A nanobody against a DUF739 family protein

A phenylalanine was the lone aromatic residue in this binding site, a mostly helical patch of aliphatic and charged side chains on a DUF739 family protein from Oscillospiraceae. The structures and binding effects described here were all predicted by computation, and none is an experimental observation.

The target sequence: MNTRKLKGEIVSVFGTQAKFADVIGWHKNKVSKMICNKYKPDTDEVAKIVEVLDLSESKYTEIFLPQKSPNGDKTNHLHI

The starting nanobody: QVQLVETGGGLVQPGGSLRLSCAASGFTSNILLMGWARQVPGKGLEWVSYILSRGSINYQDSVKGRFTISRDNAKSTVYLQMNSLKPEDTAVYYCATYQRLEGNPRLKESWGQGTQVTVSS

Predicted complex (target, then binder):
């Protein structure tokens, strides 16, 4: 997951992480942990993020389906 | 721009019911969120309930089981059925939308003028 692009989209769409947290119904700490790569959203949570941000297909791909990196955790993304 | 008109507020006794309506008019394309927030006297503004573009519904915990949000087929009007009303539900209720406008990545936030709900014996 590209957390920098996700943060950029959140700020672009809502202005703040706090406003996004209010709309998605998460505690602000959960959003912060996700943006800091300390929390990985599950498939249901990803679907809600896509709905709340109204992500285009290209932005969904850039955020959730990034290219493989040397750091192993990012290699677990599945293509759907 | 979108214009929001709330109706249905009033004075009601504890345990009573009210139904709020919010009609959206003007440019209503690409509304991604539509619902209700309230201003409780002496407290901040808080979300009560809303419907997202794909039909997902959210409720504040304090109103779950008592309030029901719904939307008409045209998606231009939302309703809030408020049952088992309590004095702590006394507030100004605002209709609100988030809307994507072409050429702007920031969602446009729009608010109605508010409708007073007073729950008192």
């Amino acid at each position: 997951m590209n957390t920098r692009k996700l943060k950029g989209e959140i700020v672009s769409v809502f202005g703040t992480q706090a406003k996004f947290a209010d709309v998605i119904g998460w505690h602000k700490n959960k959003v912060s942990k996700m943006i800091c790569n300390k929390y990985k959203p599950d498939t249901d949570e990803v679907a809600k993020i896509v709905e709340v941000l109204d992500l285009s297909e290209s932005k969904y791909t850039e955020i959730f389906l990034p290219q493989k990196s040397p750091n192993g955790d990012k290699t677990n993304h599945l293509h759907i | 721009q979108v214009q929001l008109v709330e109706t249905g507020g009033g004075l009601v006794q504890p345990g009573g019911s009210l139904r709020l309506s919010c009609a959206a008019s003007g440019f209503t394309s690409n509304i991604l969120l539509m619902g209700w927030a309230r201003q409780v006297p002496g407290k901040g503004l808080e979300w009560v309930s809303y419907i997202l573009s794909r039909g997902s519904i959210n409720y504040q915990d304090s109103v779950k089981g008592r309030f029901t949000i719904s939307r008409d087929n045209a998606k231009s009007t939302v309703y809030l059925q408020m049952n088992s009303l309590k004095p702590e539900d006394t507030a100004v209720y605002y209709c609100a939308t988030y809307q994507r406008l072409e050429g702007n990545p920031r969602l446009k936030e729009s608010w109605g003028q508010g409708t007073q709900v007073t729950v008192s014996s």

Numbering runs sequentially along each chain, without an antibody scheme. In the starting model, the binder's CDR3 gathered Tyr98, Arg106 and Leu107 around that phenylalanine, target Phe14, while its Arg100 and Glu109 formed salt bridges with target Asp54 and Lys19. CDR2 lay against target Val23 and Glu51, CDR1 touched Val23 and Asp54, and framework Trp47 rested on target Asp22. Each trial mutated the best design so far, the incumbent, and was judged against it.

The thing to know about the first mutation, Pro105Leu in CDR3, is that it greatly weakened the predicted interaction. The proline had only grazed target Ser12 and Val13, yet with leucine the binder could no longer be placed reliably. Such marginal contacts did not explain so large a loss, and the starting design stayed.

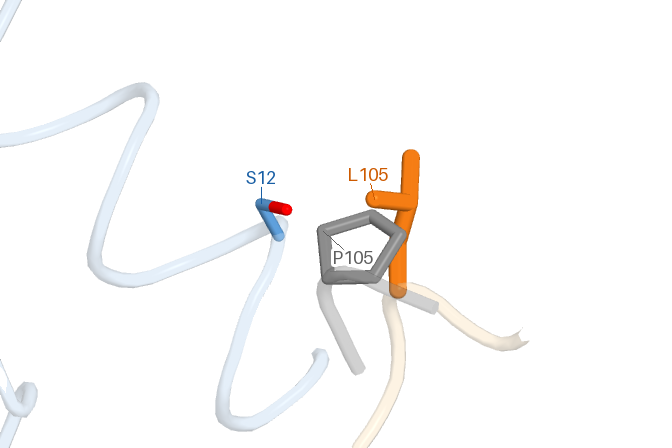
Pro105Leu near target Ser12, with the old side chain in gray, the new one in orange and the target in blue. Throughout, dashed lines are the polar contacts of just the one model drawn; the text follows the consensus of the predictions, so the two can differ.

In terms of predicted binding, the Asn30Ser/Leu32His/Pro105Arg variant was improved, and it became the incumbent. Arg105 formed a salt bridge with target Glu9, lay along Ser12 and Val13, and hydrogen-bonded to the backbone of Leu53 and Asp54. In CDR1, His32 kept the leucine's contact with target Asp54 and added a hydrogen bond to the Val52 backbone, while position 30 made no lasting contact before or after. Among other shifts, binder Arg54 traded a backbone hydrogen bond to target Glu51 for a salt bridge with Asp54. The new polar contacts probably helped, though no single mutation could be credited. Evidently position 105 did not require proline.

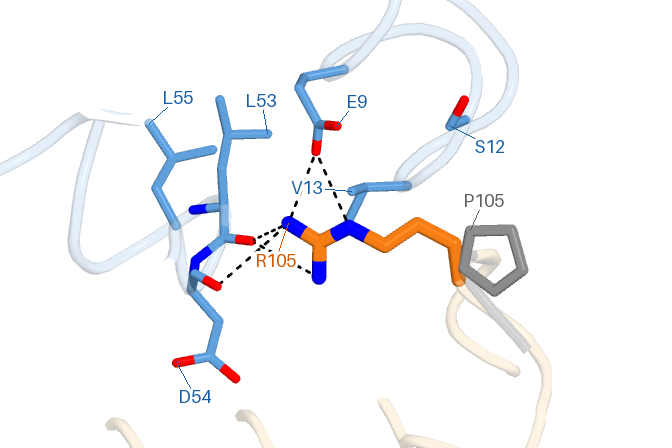
Pro105Arg with target Glu9, Ser12, Val13, Leu53, Asp54 and Leu55.

All told, the Tyr50Arg variant was predicted to bind far more weakly. In CDR2, Tyr50 had leaned on target Val23 and hydrogen-bonded to its backbone. Arginine did both and also reached the Asp22 backbone, but contacts elsewhere lapsed, including that of binder Trp47 with Val23. An extra hydrogen bond was apparently poor compensation for a flat ring beside the valine.

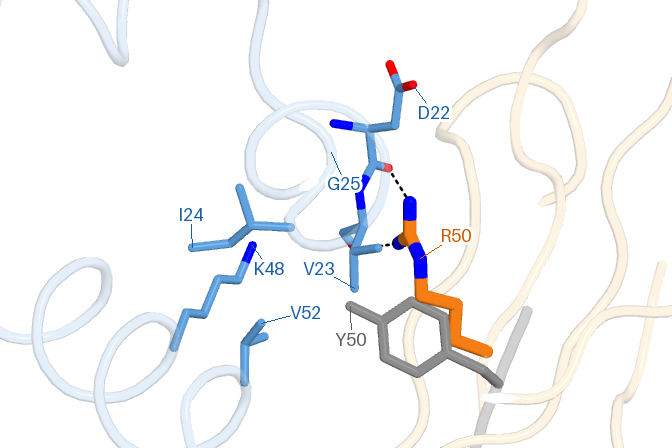
Tyr50Arg with target Asp22, Val23, Ile24, Gly25, Lys48 and Val52.

The modelled interface after Leu107Phe was less stable. This CDR3 position kept its main-chain hydrogen bond with target Val13 and its packing against Val13 and Phe14, and the ring now extended to Asp54. However, binder Arg105 lost its hold on target Val13 and on the Leu53 and Asp54 backbone, suggesting that the larger side chain competed for its space.

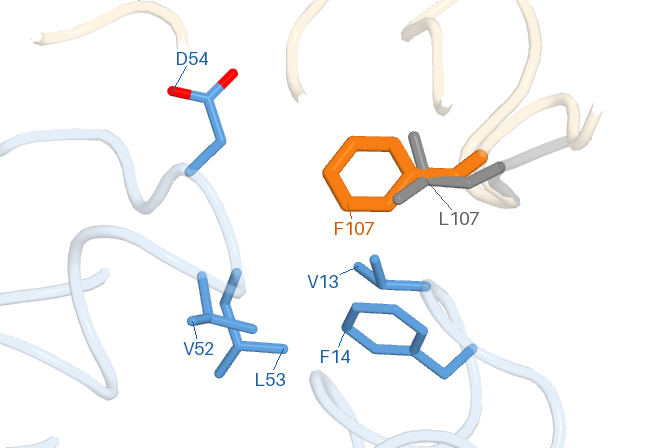
Leu107Phe with target Val13, Phe14, Val52, Leu53 and Asp54.

Carrying Tyr98Lys, the binder was expected to attach much less firmly. The tyrosine had sat against target Phe14 and Val23, and with lysine no trustworthy binding arrangement emerged. A flexible, charged chain was presumably a poor cover for those two nonpolar residues, particularly with target Lys19 nearby.

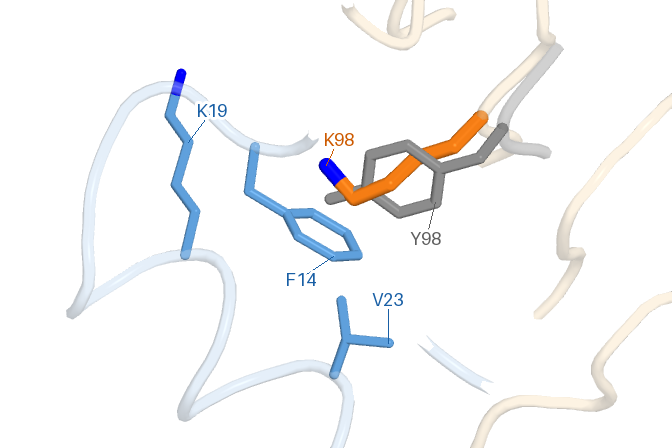
Tyr98Lys with target Phe14, Lys19 and Val23.

Applied to the incumbent, His32Phe strongly disfavored predicted binding. Histidine had touched target Asp54 and hydrogen-bonded to the Val52 backbone, whereas the variant found no settled position. Phenylalanine cannot make that bond, but neither could the starting leucine, so its greater bulk may also have mattered.

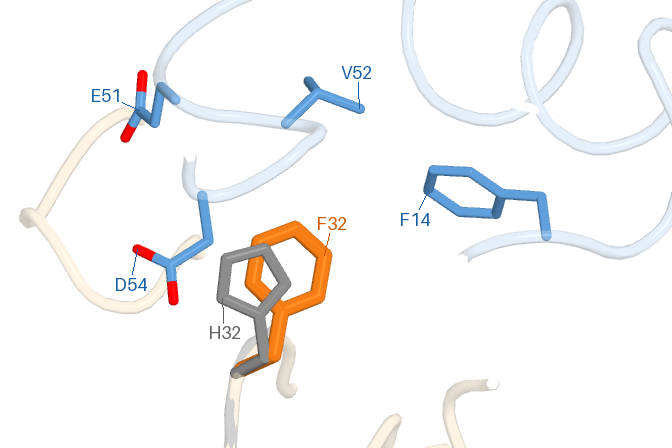
His32Phe with target Phe14, Glu51, Val52 and Asp54.

The main point about Leu52Arg is that it sharply weakened the computed interaction. This CDR2 leucine had nestled against target Glu51 and Val52. Despite the neighboring acid, arginine left the docking uncertain, which suggested that compact nonpolar packing counted for more here than a possible charge pair.

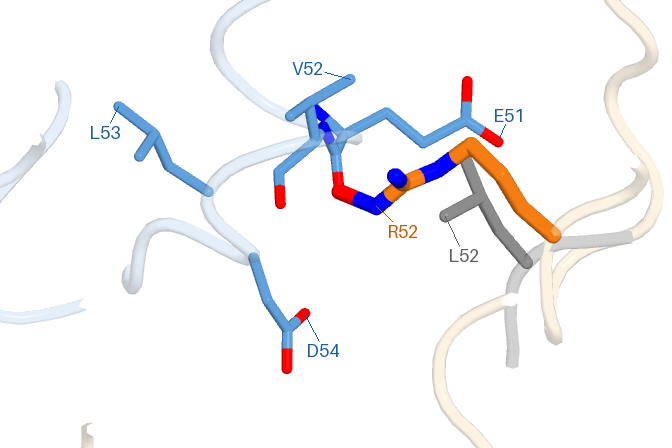
Leu52Arg with target Glu51, Val52, Leu53 and Asp54.

As for predicted binding, the Arg54Lys variant was essentially unchanged, and the incumbent stayed. In CDR2, Arg54 had touched target Glu51, paired with Asp54 and hydrogen-bonded to the Leu55 backbone. Lysine merely brushed Glu51, and binder Leu52 slipped off target Val52. The arginine's contacts seemed worth less than they looked, perhaps because binder Arg100 also paired with Asp54.

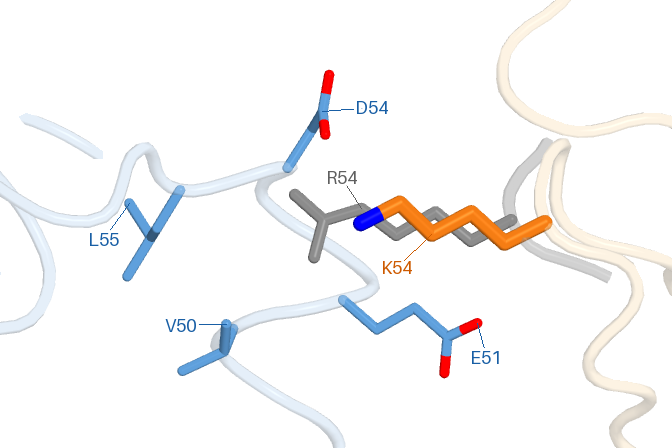
Arg54Lys with target Val50, Glu51, Asp54 and Leu55.

On balance, the Tyr50Lys/Tyr98Pro variant bound far more weakly in the prediction. It removed both tyrosines from target Val23, along with the ring that met Phe14, and no dependable complex resulted. Proline may also have strained the base of CDR3, but the two effects could not be separated.

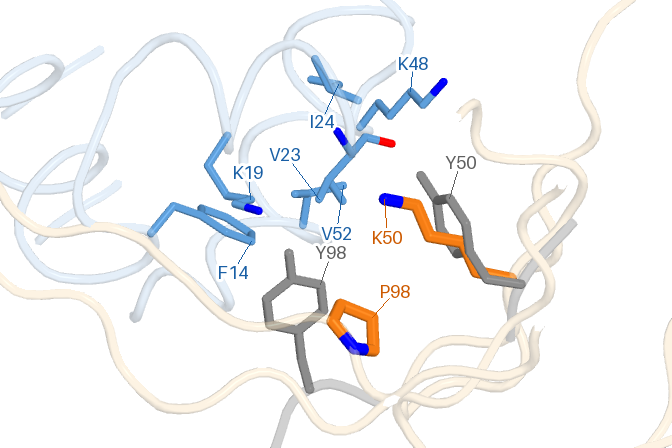
Tyr50Lys/Tyr98Pro laid onto the earlier design's pose, with target Phe14, Lys19, Val23, Ile24, Lys48 and Val52.

After Leu52Asp, the interface was predicted to be much less stable. The leucine's packing against target Glu51 and Val52 gave way to an ill-defined placement. Repulsion from Glu51 was conceivable, but since arginine had also fared badly, loss of the hydrophobic side chain was the simpler reading.

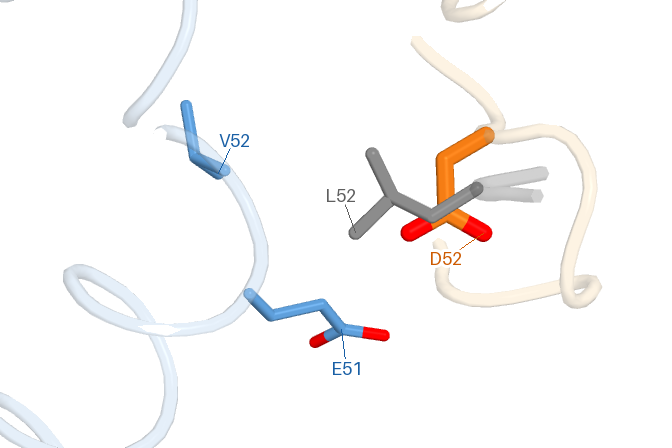
Leu52Asp with target Glu51 and Val52.

With Tyr98Val/Arg100Met/Arg106Tyr, the binder was expected to hold the target far less firmly. These CDR3 mutations took away the ring on target Phe14 and Val23, a salt bridge to Asp54, and the arginine side chain that had hydrogen-bonded to the Val11 and Ser12 backbone. The model could not settle on a complex, and any of the three might have been responsible.

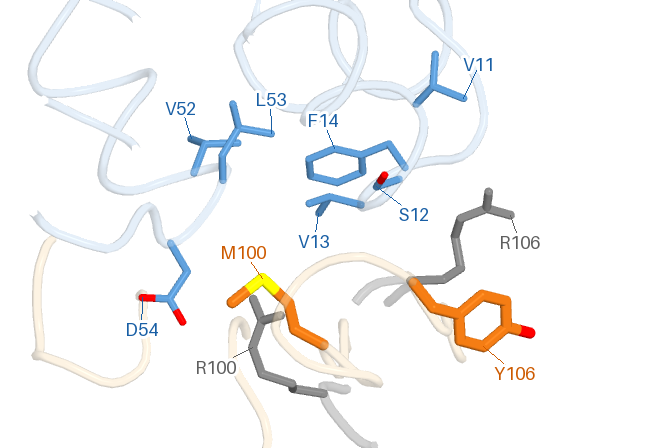
Arg106Tyr and Arg100Met laid onto the earlier design's pose, with target Val11 through Phe14 and Val52 through Asp54.

Introduced into the incumbent, Tyr50Met/Tyr98Met/Arg105Tyr heavily disfavored computed binding. Met50 still touched target Val23 but lost the hydrogen bond to its backbone, which binder Asn58 now engaged. Met98 lay against target Phe14, Lys19 and Val23. Tyr105 stayed on target Ser12 and Val13, but offered Glu9 a hydrogen bond in place of a salt bridge and no longer bonded to the Leu53 and Asp54 backbone. Covering much the same surface was apparently insufficient, though the loss could not be assigned to one mutation.

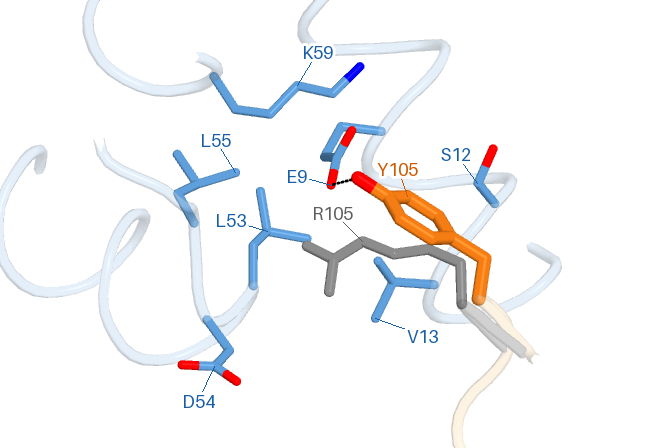
Arg105Tyr with target Glu9, Ser12, Val13, Leu53 through Leu55, and Lys59.

What mattered about Tyr98Thr/Arg106Pro was that it severely weakened the predicted interaction. Threonine is much shorter than the tyrosine that had spanned target Phe14 and Val23. Proline has neither a guanidinium nor a backbone NH, so it probably disrupted the bonding of position 106 to target Val11 and Ser12. No credible structure emerged to show which loss counted more.

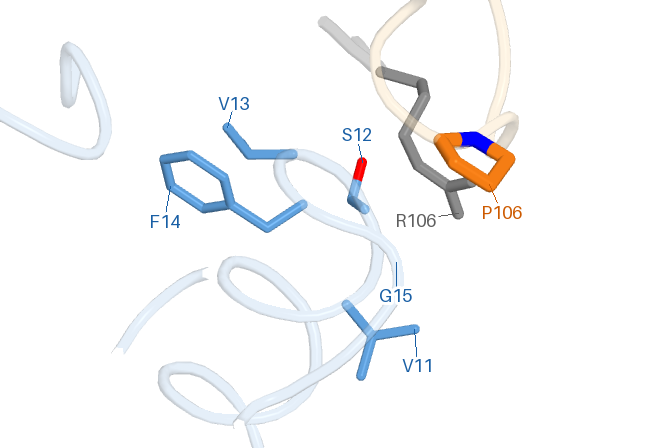
Arg106Pro with target Val11, Ser12, Val13, Phe14 and Gly15.

Overall, the Tyr98Ile variant was computed to bind much more weakly. Isoleucine is nonpolar, like target Phe14 and Val23, yet the binder lost its defined position. Hydrophobicity alone therefore seemed inadequate, the short, branched side chain lacking the reach and flat face of a ring.

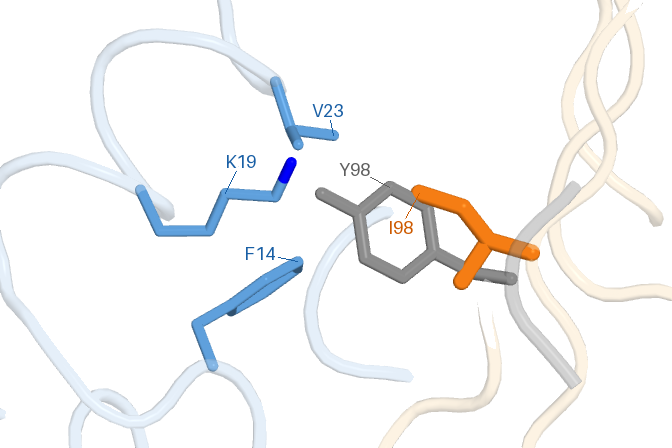
Tyr98Ile with target Phe14, Lys19 and Val23.

The predicted interface after Tyr98Gln was far less stable. Glutamine offered more length and could form hydrogen bonds, but it too gave no reliable complex. A polar amide was presumably no substitute for the broad surface that tyrosine had presented to target Phe14 and Val23.

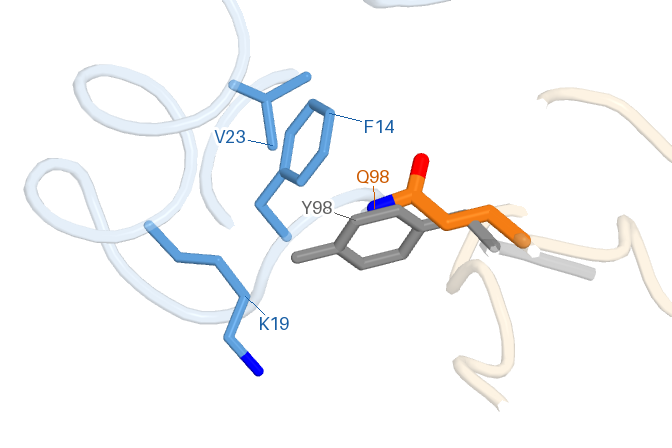
Tyr98Gln with target Phe14, Lys19 and Val23.

Carrying Asn104Gln, the binder was predicted to attach more firmly, and this variant became the incumbent. Neither amide at this CDR3 position made a persistent contact with the target. Meanwhile binder Leu52 lost touch with target Val52, and binder Arg54 with Glu51 and the Leu55 backbone. The contacts did not explain the gain.

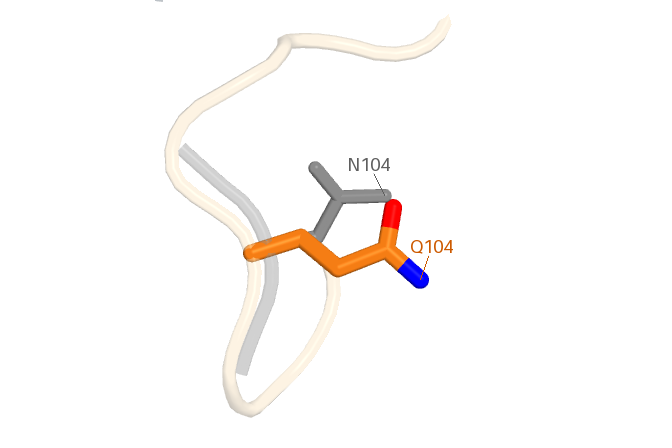
Asn104Gln, with no target residue close enough to be drawn.

Applied to the new incumbent, Tyr98Phe was about neutral for predicted binding, so tyrosine was retained. Phenylalanine met target Phe14 and Val23 just as tyrosine had. Set beside the lysine, isoleucine and glutamine variants, this argued that the aromatic ring did the work and the hydroxyl was dispensable.

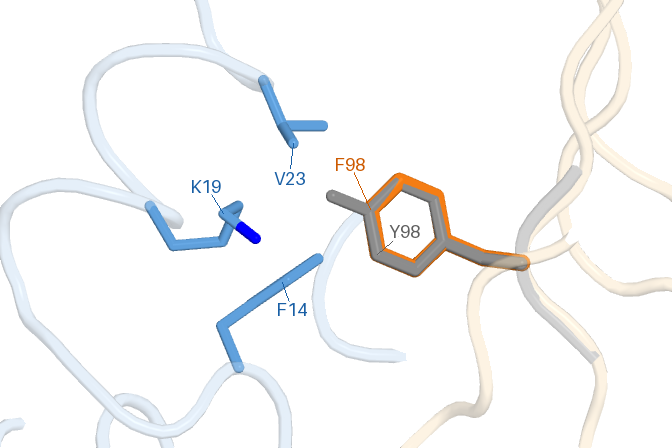
Tyr98Phe with target Phe14, Lys19 and Val23.

The thing to note about Leu52Lys is that it greatly weakened the modelled interaction. In this incumbent the leucine rested only against target Glu51, yet replacing it again left the binder without a clear placement. As with arginine and aspartate, the likely lesson was that this position tolerated charge of either sign poorly.

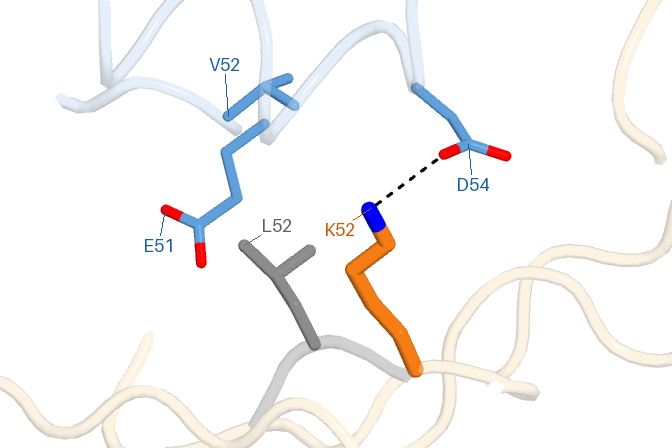
Leu52Lys with target Glu51, Val52 and Asp54.

In predicted binding, the Ser56Gly/Asn58Tyr variant was improved, and both CDR2 mutations were kept. Ser56 had hydrogen-bonded to target Glu51, and glycine did so through its backbone. Asn58 had scarcely reached target Lys48, whereas tyrosine lay against it, as aromatic rings often do along a lysine's methylenes. Binder Leu52 also regained target Val52, and binder Arg54 regained Glu51. The loop may have seated more closely, but neither mutation was tested alone.

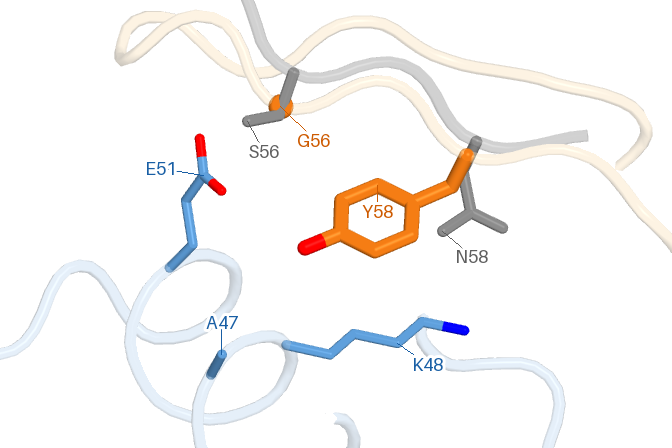
Ser56Gly/Asn58Tyr with target Ala47, Lys48 and Glu51.

The best design overall thus carried Asn30Ser/Leu32His/Ser56Gly/Asn58Tyr/Asn104Gln/Pro105Arg. It was predicted to bind far better than the starting nanobody, with a confidently modelled interface.

Its sequence: QVQLVETGGGLVQPGGSLRLSCAASGFTSSIHLMGWARQVPGKGLEWVSYILSRGGIYYQDSVKGRFTISRDNAKSTVYLQMNSLKPEDTAVYYCATYQRLEGQRRLKESWGQGTQVTVSS

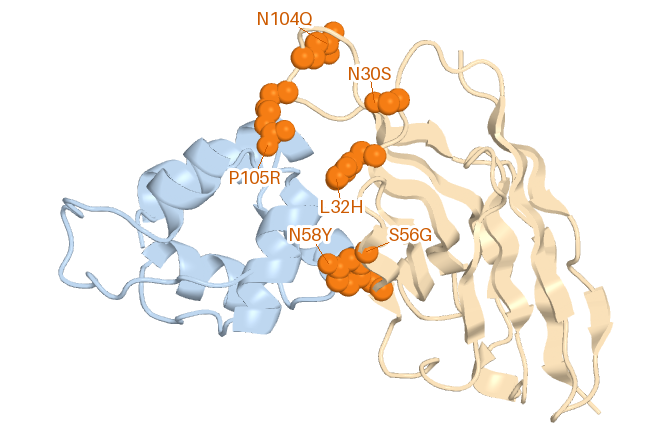
The whole final complex, with the target in pale blue, the binder in pale orange and the side chains that differ from the start as orange spheres.

Above all, the predictions favored well-shaped cover for target Val13, Phe14, Val23 and Val52. On the binder this meant tyrosine or phenylalanine at 98, tyrosine over arginine at 50, leucine at 52, and leucine over the bulkier phenylalanine at 107. Around that core, the favored designs bonded to the target's backbone through His32, Arg105 and Arg106, and paired Arg105, Arg100 and Glu109 with target Glu9, Asp54 and Lys19 respectively, although most of these contacts were never tested singly. Gly56 and Tyr58 were favored together beside target Glu51 and Lys48, Gln104 was preferred for no visible reason, and binder position 54 accepted arginine or lysine. The changes to avoid, by these predictions, were a charge at binder position 52, a nonaromatic residue at 98, phenylalanine at 32 and leucine at 105.